# An antibody Fv against an Oceanobacillus FeS cluster biogenesis protein

The binder covered a patch of strands and connecting loops near the C-terminal end of its target, an FeS cluster biogenesis domain-containing protein from Oceanobacillus. This surface mixed positively charged side chains with aromatic and aliphatic ones. Every structure and every verdict on binding here came from computation, and none from experiment.

Target sequence, possibly one domain of the full protein: MKLEFTNEAKELLQKQYEQGDNLYLFYDTEGVCGVNGVPTVRWVTSLPDNAEAIDTNTFPTYVNREQKVFFYNELKLDVRGSLFRLYSNEGILNPSITINKNE

Starting Fv: VH: EVQLVQSGAEVKKPGASVKVSCKASGYTYDNYFMYWVRQAPGQGLEWIGEIFPLLGATNFNEKFKSRATLTVDTSTSTAYLELSSLRSEDTAVYYCARDDSMTYWGQGTLVTVSS VL: DIQMTQSPSSLSASVGDRVTITCKASQNVDIFLAWFQQKPGKAPKGLIYSATKLQSGVPSRFSGSGSGTDFTLTISSLQPEDFATYYCQQSAGNTITFGQGTKVEIK

Co-folded model of the target and the binder:
């Protein structure tokens, strides 16, 4: 499983990055309808017990091991306006992700 | 059913401003982009900009950035495009469109700029 | 800015014909390409998103193909209601650009 950041995504995330930060991919069930939730990316400093490392071109990144099958094998994260898009060759997983420090 | 209903046609003089409204119904408004697109008579489609209502975040075509303002009123589920310093070449039908694939379009608002 | 060039600018076709419209981007737009149909006096209607995905309620005779810079809209068997202008649209990066349009006329 692989996550590739575009140059613009790297630049914006680098402005937020602090030593010890990790990115974490998971399906967020908070505030949404549906059984499986919404796929998203967040900064975390403490990794969840089920976190599994994935290949990236920049930041240390982890996925929820139990949800890994729902993310496709090759992912990209880019930027549009002030929001991030998570997508694969199969389509767009989430077109409007807010990634902020301290949630 | 998602519907986008726009304000009525406008006639303006050069140098004036216009404010077009786009009221959304039948869907959660604040977590989908609202796009603005115009079409001059006999011409193709031109993107003006977009707004993400939840955050008020905007993104503009550079051509319009200095003259266009995008706003939302979440209490009424209404988005607004304001275009200032109008010129005759701003004569067009102005559309709002929403969600990330521009699935839903307003009916269009004709803005005519003439002396 | 990413320029989108459609070919042809117009075409004449008969009901039942296979119609192919191409769209070329000046730089890589990945999967961020959509196709729209517009009839006179009407707002555009989405046909294809993410280069190849059919919008809900769009007939299966419409299909999209391509990635990166070269994209194609295909109508496998043209119907009377398909006479319209078609636009491609890129949404890669921080801009949206439409192609200049392709008018499909009855022969």
């Amino acid at each position: 499983m692989k996550l590739e950041f575009t140059n613009e995504a790297k630049e914006l995330l680098q402005k937020q990055y602090e030593q010890g930060d990790n990115l974490y991919l998971f399906y967020d069930t908070e505030g949404v309808c549906g059984v499986n939730g919404v796929p998203t990316v967040r900064w975390v400093t403490s990794l969840p017990d089920n976190a599994e490392a994935i290949d990236t071109n920049t930041f240390p990144t982890y996925v929820n091991r139990e949800q890994k099958v729902f993310f496709y094998n090759e992912l990209k994260l880019d930027v549009r306006g002030s929001l991030f898009r998570l997508y694969s060759n199969e389509g767009i997983l989430n077109p409007s992700i807010t990634i902020n420090k301290n949630e | 059913e998602v519907q986008l209903v726009q304000s009525g046609a406008e006639v303006k003089k050069p140098g004036a401003s216009v404010k077009v409204s786009c009221k959304a119904s039948g869907y959660t408004y604040d977590n989908y982009f609202m796009y603005w697109v115009r079409q001059a008579p006999g011409q193709g489609l031109e993107w003006i900009g977009e707004i993400f209502p939840l955050l008020g975040a905007t993104n503009f075509n550079e051509k319009f950035k200095s003259r266009a303002t995008l706003t939302v009123d979440t209490s009424t589920s209404t988005a607004y495009l304001e275009l200032s310093s109008l010129r005759s070449e701003d004569t067009a039908v102005y559309y709002c469109a929403r969600d990330d694939s521009m699935t839903y379009w307003g009916q269009g608002t004709l803005v005519t700029v003439s002396s | 800015d990413i320029q989108m060039t459609q070919s042809p600018s117009s075409l004449s076709a008969s009901v039942g014909d296979r119609v192919t419209i191409t769209c070329k981007a000046s730089q890589n737009v990945d999967i961020f390409l959509a196709w729209f149909q517009q009839k006179p006096g009407k707002a555009p209607k989405g046909l294809i998103y993410s280069a190849t995905k059919l919008q809900s309620g769009v007939p299966s005779r419409f299909s999209g193909s391509g990635s990166g810079t070269d994209f194609t809209l295909t109508i496998s068997s043209l119907q009377p209601e398909d006479f319209a202008t078609y636009y491609c649209q890129q949404s890669a990066g921080n801009t949206i650009t439409f192609g200049q349009g392709t008018k499909v006329e009855i022969k």

HC and LC denote the binder's heavy and light chains, each numbered sequentially and not by an antibody numbering scheme. At the start, the LC lay across target R85, Y87 and I92, with LC D30 forming a salt bridge to target K76. The HC covered target L83, P95 and S96. The chains met at target R80, which formed a salt bridge with HC E50 and hydrogen bonds with the backbone of CDR-L3.

Each mutant was built on and compared with the template, the best design up to that point.

## The HC loops and CDR-L1

The first mutant carried HC N59D, in CDR-H2, and its predicted effect was strongly negative. The asparagine had only grazed target R80 and G81, and with aspartate the complex could not be modelled reliably. An acid near an arginine might have looked attractive, but R80 already had a partner in HC E50, and a second carboxylate may have been hard to accommodate. The contacts alone did not explain so large a loss.

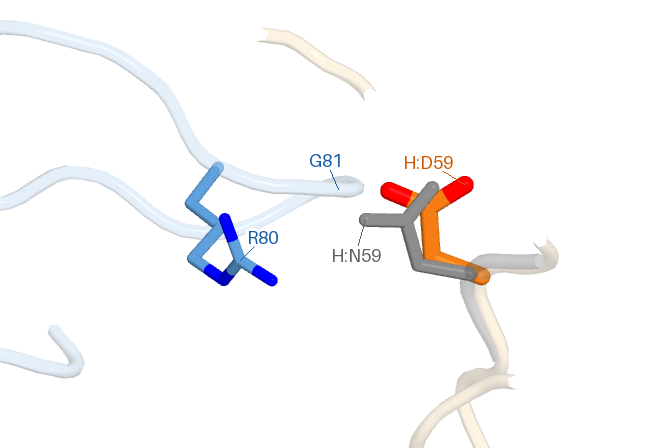
HC N59D is overlaid on the template's pose near target R80 and G81, with the old side chain in gray, the new one in orange and target residues in blue. Each close-up shows one of several predicted models, with close polar atoms joined by dashes; the discussion ignores those that don't recur across predictions.

HC N31G and LC F32T, made together, were predicted to be highly deleterious. HC N31, in CDR-H1, had made only a glancing contact with target S96, whereas LC F32, in CDR-L1, had rested against target R85, Y87 and I92. No dependable binding geometry emerged for the mutant. A small, polar threonine cannot cover the area of a phenyl ring, which made F32T the likelier cause, although the pair did not separate the two mutations.

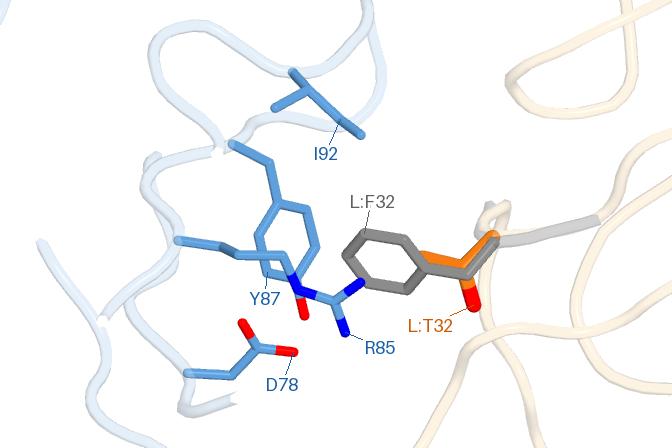
LC F32T is overlaid on the template's pose beside target D78, R85, Y87 and I92.

For HC M102F, in CDR-H3, the predicted effect was also sharply negative. The methionine had no consistent contact with the target, yet the mutant's placement became uncertain. Lost contacts could not account for this. A rigid ring may have disturbed the Fv's own packing at the base of the loop.

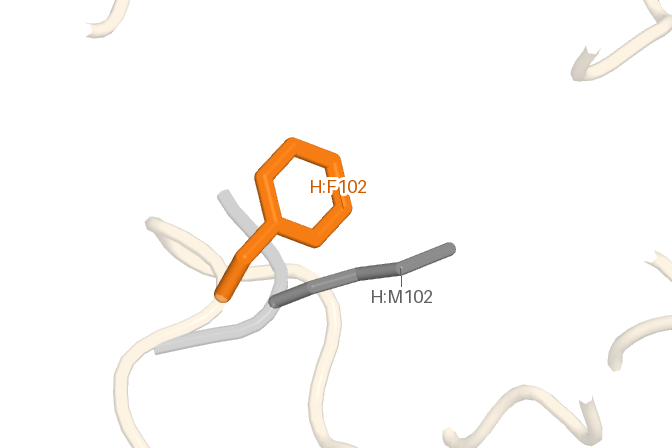
HC M102F is overlaid on the template's pose, with no target residue near enough to be drawn.

## The LC against target R85, Y87 and N89

The combination of HC M34I, LC A51R and LC N94S was predicted to be beneficial. HC position 34 stayed out of the interface. In CDR-L2, the alanine had made no lasting contact, but the long arginine reached the backbone of target N89 and formed a hydrogen bond. In CDR-L3, the serine gave up the asparagine's hydrogen bond to the target G81 backbone and only brushed R80. Nearby, the LC A92 backbone gained a bond to target R85, while the LC T95 backbone lost its bond to R80.

The new link to N89 was a plausible source of the gain, though this mutant alone could not establish that. All three mutations entered the template.

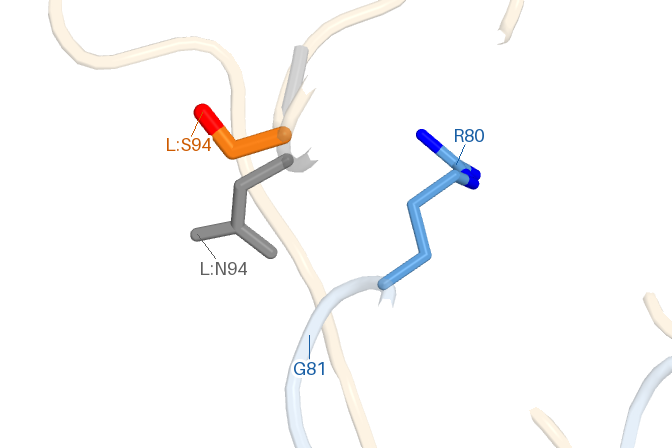
LC N94S is shown beside target R80 and G81.

LC F32Y had a large negative predicted effect. The tyrosine kept the ring's contacts with target R85, Y87 and I92 and added a hydrogen bond to target D78, but the binder shifted on the target. Making room for the hydroxyl may have cost more than the bond returned. An extra hydrogen bond was therefore no guarantee of a better design.

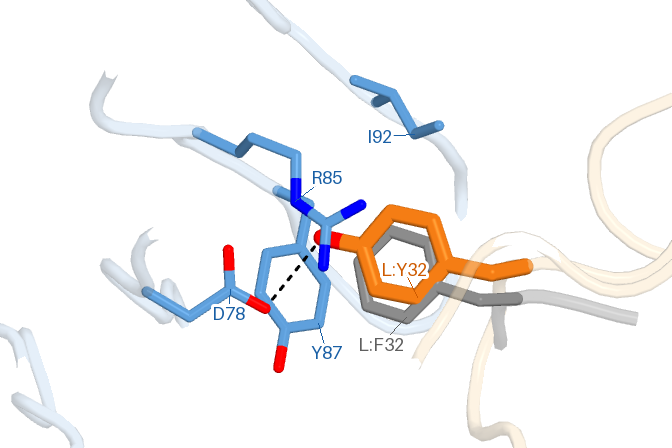
LC F32Y is shown among target D78, R85, Y87 and I92.

Three LC mutations, F32I, R51Y and G93S, were together predicted to be severely deleterious. They replaced the ring lying against target R85, Y87 and I92, the arginine bonded to the N89 backbone, and a flexible glycine at the edge of R80. The resulting complex was too uncertain for its contacts to be read, and no single mutation could be blamed.

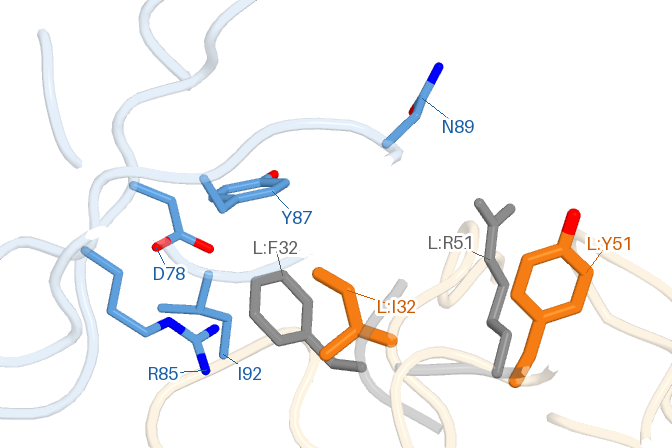
LC F32I and R51Y are overlaid on the template's pose near target D78, R85, Y87, N89 and I92.

With LC R51T alone, the predicted effect was negative. The hydrogen bond to the target N89 backbone disappeared, and the short threonine found no other partner. This isolated the arginine's contribution and suggested that the position needed a hydrogen-bond donor with a long reach.

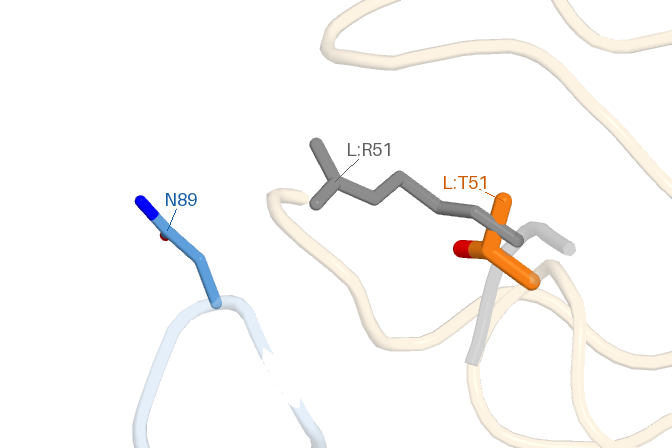
LC R51T is shown opposite target N89.

LC F32L was predicted to be strongly deleterious. Leucine still touched target R85, Y87 and I92, but the surrounding interface loosened. The hydrogen bonds from LC D30 to target Y87 and from the LC A92 backbone to target R85 were lost, as was a contact between HC N59 and target G81. Hydrophobicity alone was evidently insufficient. Taken with the tyrosine result, this suggested a site fitted to a flat ring of just the size of phenylalanine.

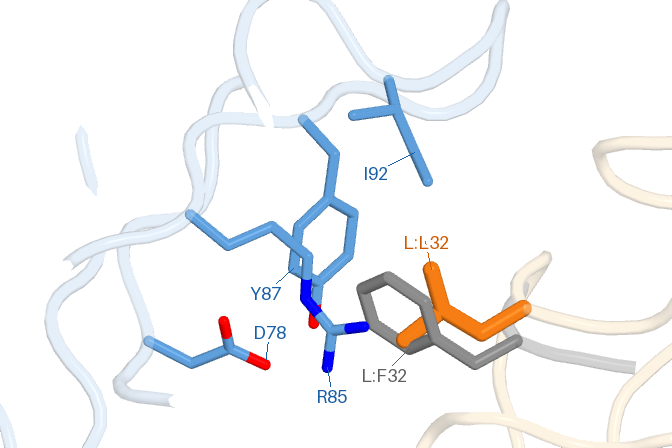
LC F32L is shown among target D78, R85, Y87 and I92.

## The CDR3 loops around target R80

Pairing HC S101H with LC S91D gave a positive predicted effect. In CDR-H3, the histidine came just within reach of target I92, where the serine had made no regular contact. In CDR-L3, the aspartate kept the serine's backbone hydrogen bond to target R85. Along that loop, LC S94 gained a bond to the target G81 backbone and the LC T95 backbone regained its bond to R80, while LC A92 lost its bond to R85.

A negative charge should suit a region with two arginines, but no new salt bridge appeared, so the benefit may have come from a better-seated loop. Both mutations were carried forward, with their separate contributions unresolved.

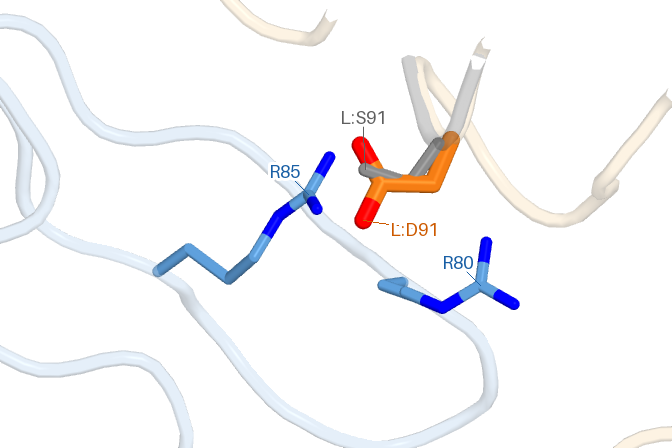
LC S91D is shown with target R80 and R85.

The mutant with HC N59G, HC D100R and LC G93S was predicted to be deleterious. Glycine at HC 59 removed the contact with target G81, while arginine at HC 100 leaned on target P95 more fully than the aspartate had. Serine at LC 93 lost the glycine's backbone hydrogen bond to target R80, and the bonds from LC S94 to G81 and LC T95 to R80 went too.

There were gains: LC D91 settled against R80, and the backbones of HC N31 and LC A92 bonded to target S96 and R85, respectively. These apparently did not offset the losses around R80 and G81. Glycine permits backbone angles that serine disfavors, which may have mattered in CDR-L3.

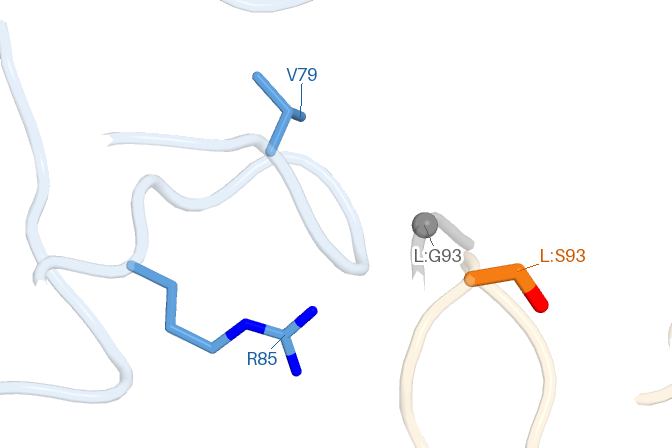
LC G93S is shown near target V79 and R85.

For LC I96L, in CDR-L3, the predicted effect was positive, and the mutation joined the template. Leucine touched target R80 more lightly than isoleucine had, and HC F52 lost its contact with target L83. These changes did not explain the improvement. Moving the side chain's branch point away from the backbone may have eased the fit of the loop.

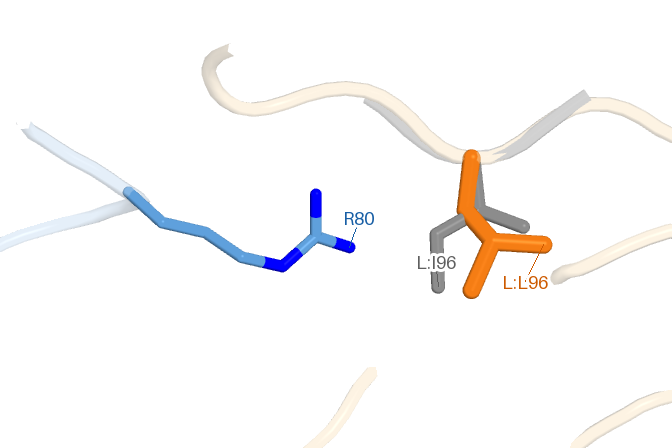
LC I96L is shown beside target R80.

## The target S96 and G81 loops

HC F52H, in CDR-H2, was predicted to be beneficial and was retained. The phenylalanine had simply lain against target S96, whereas the histidine formed a hydrogen bond with it. A ring bearing polar nitrogens probably suited this small polar neighbor better than a purely hydrocarbon ring.

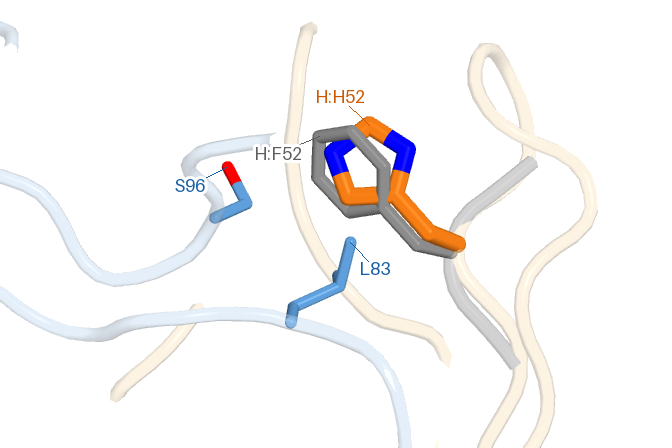
HC F52H is shown with target L83 and S96.

Combining HC N31G, LC R51Q and LC S94Y produced a large negative predicted effect. The glycine gained a backbone hydrogen bond to target S96, which the asparagine had only skimmed. However, LC R51 had by now been bonding to both the backbone and side chain of target N89, and the shorter, uncharged glutamine kept neither link. The bulky tyrosine lost the serine's bond to the target G81 backbone and merely grazed target E8. The LC G93 backbone also lost a bond to target R85. The damage was probably shared between CDR-L2 and CDR-L3.

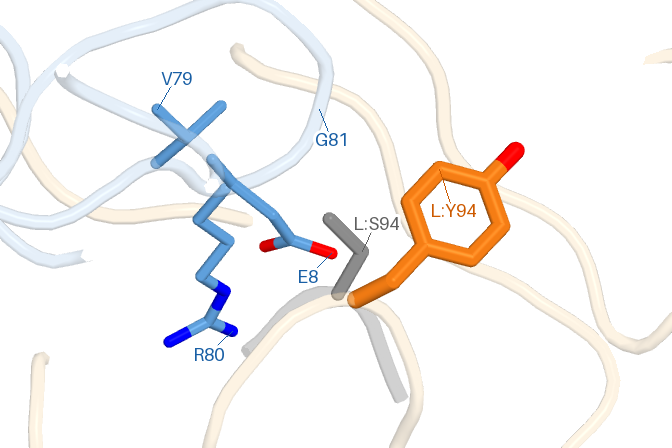
LC S94Y is shown with target E8, V79, R80 and G81.

LC D91E with LC L96K was predicted to be highly deleterious. The glutamate kept a backbone hydrogen bond to target R85 but lost the one that the aspartate had been making to R80. The lysine placed a positive charge close to R80, where leucine had been a neutral neighbor. The LC G93 bond to R80, the LC R51 bond to the N89 side chain and the HC N59 contact with G81 were also lost.

Target R80 gained a salt bridge with HC D99 and a contact with HC F33, and the LC A92 backbone bonded to R85. Repulsion by the lysine may have pushed R80 toward the HC, although a role for the glutamate could not be excluded.

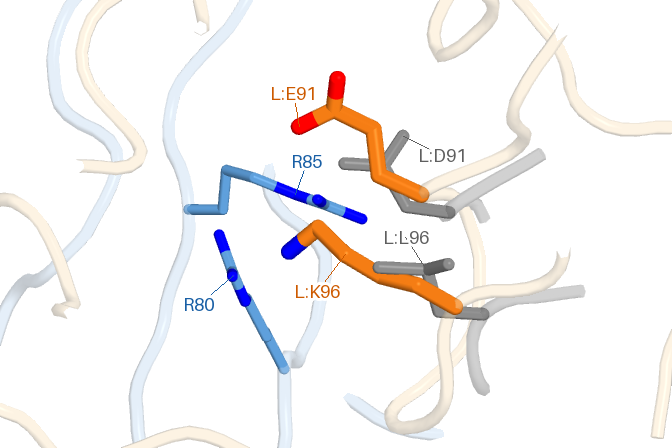
LC D91E and L96K are shown with target R80 and R85.

## The edges at target E90 and P95

LC K53M, in CDR-L2, was predicted to be neutral, and the template was unchanged. The lysine had lain along target E90 and bonded to its backbone, while methionine kept only a faint contact. This bond seemed to contribute little, perhaps because water competes well for such partners at the edge of an interface.

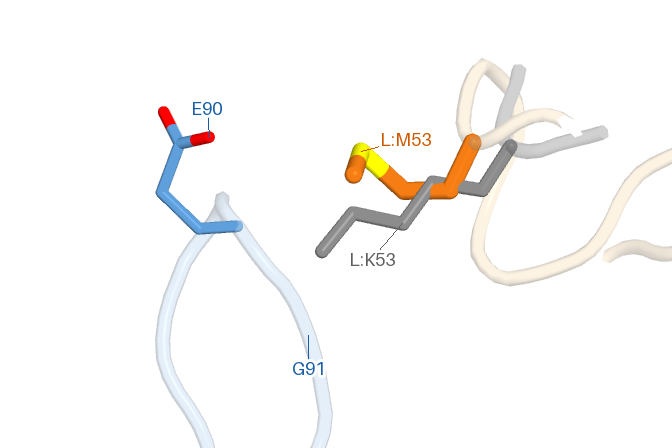
LC K53M is shown beside target E90 and G91.

For HC F33L with LC R51H, the predicted effect was negative. In CDR-H1, the phenylalanine had spanned target L83, P95 and S96, but leucine only just reached S96. Histidine at LC 51 lost the arginine's bonds to target N89. A new bond from HC N31 to the S96 backbone and a contact between HC H52 and L83 did not compensate. Since replacing the arginine had already been unfavorable alone, the cost of F33L itself remained uncertain.

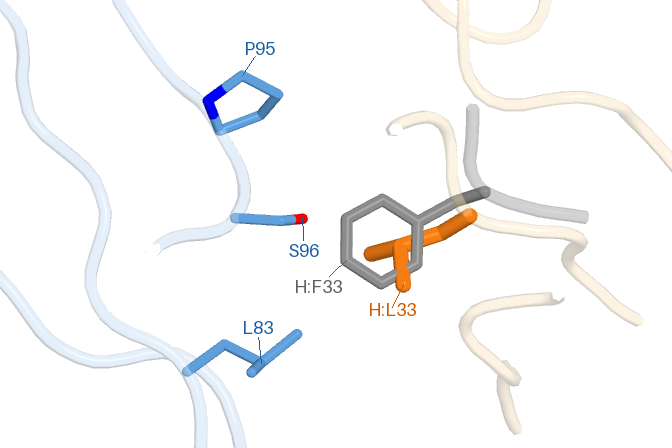
HC F33L is shown with target L83, P95 and S96.

HC D100P, in CDR-H3, had an essentially neutral predicted effect and was not adopted. The aspartate had rested against target P95, and the proline made no sustained contact. That contact therefore appeared dispensable.

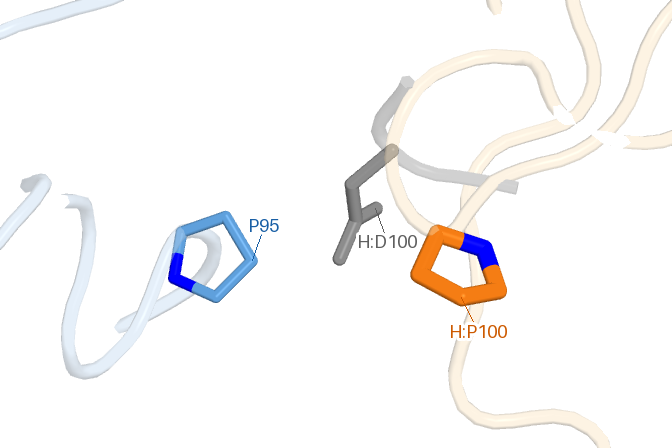
HC D100P is shown near target P95.

## What the target wanted from a binder

The best design overall was the template completed by HC F52H. It carried HC M34I, F52H and S101H, and LC A51R, S91D, N94S and I96L. Its interface was modelled with confidence, and its predicted binding was far better than that of the starting Fv.

Final Fv: VH: EVQLVQSGAEVKKPGASVKVSCKASGYTYDNYFIYWVRQAPGQGLEWIGEIHPLLGATNFNEKFKSRATLTVDTSTSTAYLELSSLRSEDTAVYYCARDDHMTYWGQGTLVTVSS VL: DIQMTQSPSSLSASVGDRVTITCKASQNVDIFLAWFQQKPGKAPKGLIYSRTKLQSGVPSRFSGSGSGTDFTLTISSLQPEDFATYYCQQDAGSTLTFGQGTKVEIK

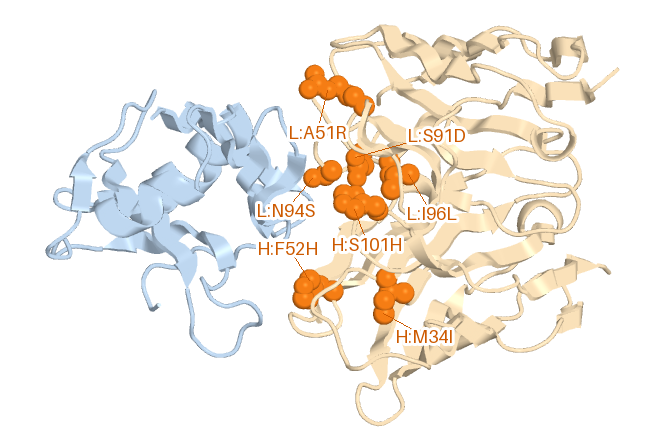
The whole final complex is shown with the target in pale blue, the binder in pale orange and the side chains that differ from the start as orange spheres.

On the LC, the predictions favored phenylalanine at position 32 against target R85, Y87 and I92, and arginine at position 51 reaching target N89. Around target R80 and G81, they favored a CDR-L3 that kept its backbone hydrogen bonds, with leucine at 96 and, on less direct evidence, aspartate at 91, glycine at 93 and serine at 94.

On the HC, they favored histidine at 52 as a polar partner for target S96. The best design also kept HC F33 over target L83 and P95, and acids at HC 50 and LC 30 opposite target R80 and K76, though none of these was tested alone. LC 53 and HC 100 each tolerated a substitution.

The predictions argued against replacing LC F32, even with tyrosine or leucine, against shortening LC R51, and against aspartate at HC 59 or phenylalanine at HC 102. Mutants that included a bulky residue at LC 94 or a positive charge beside target R80 also fared poorly.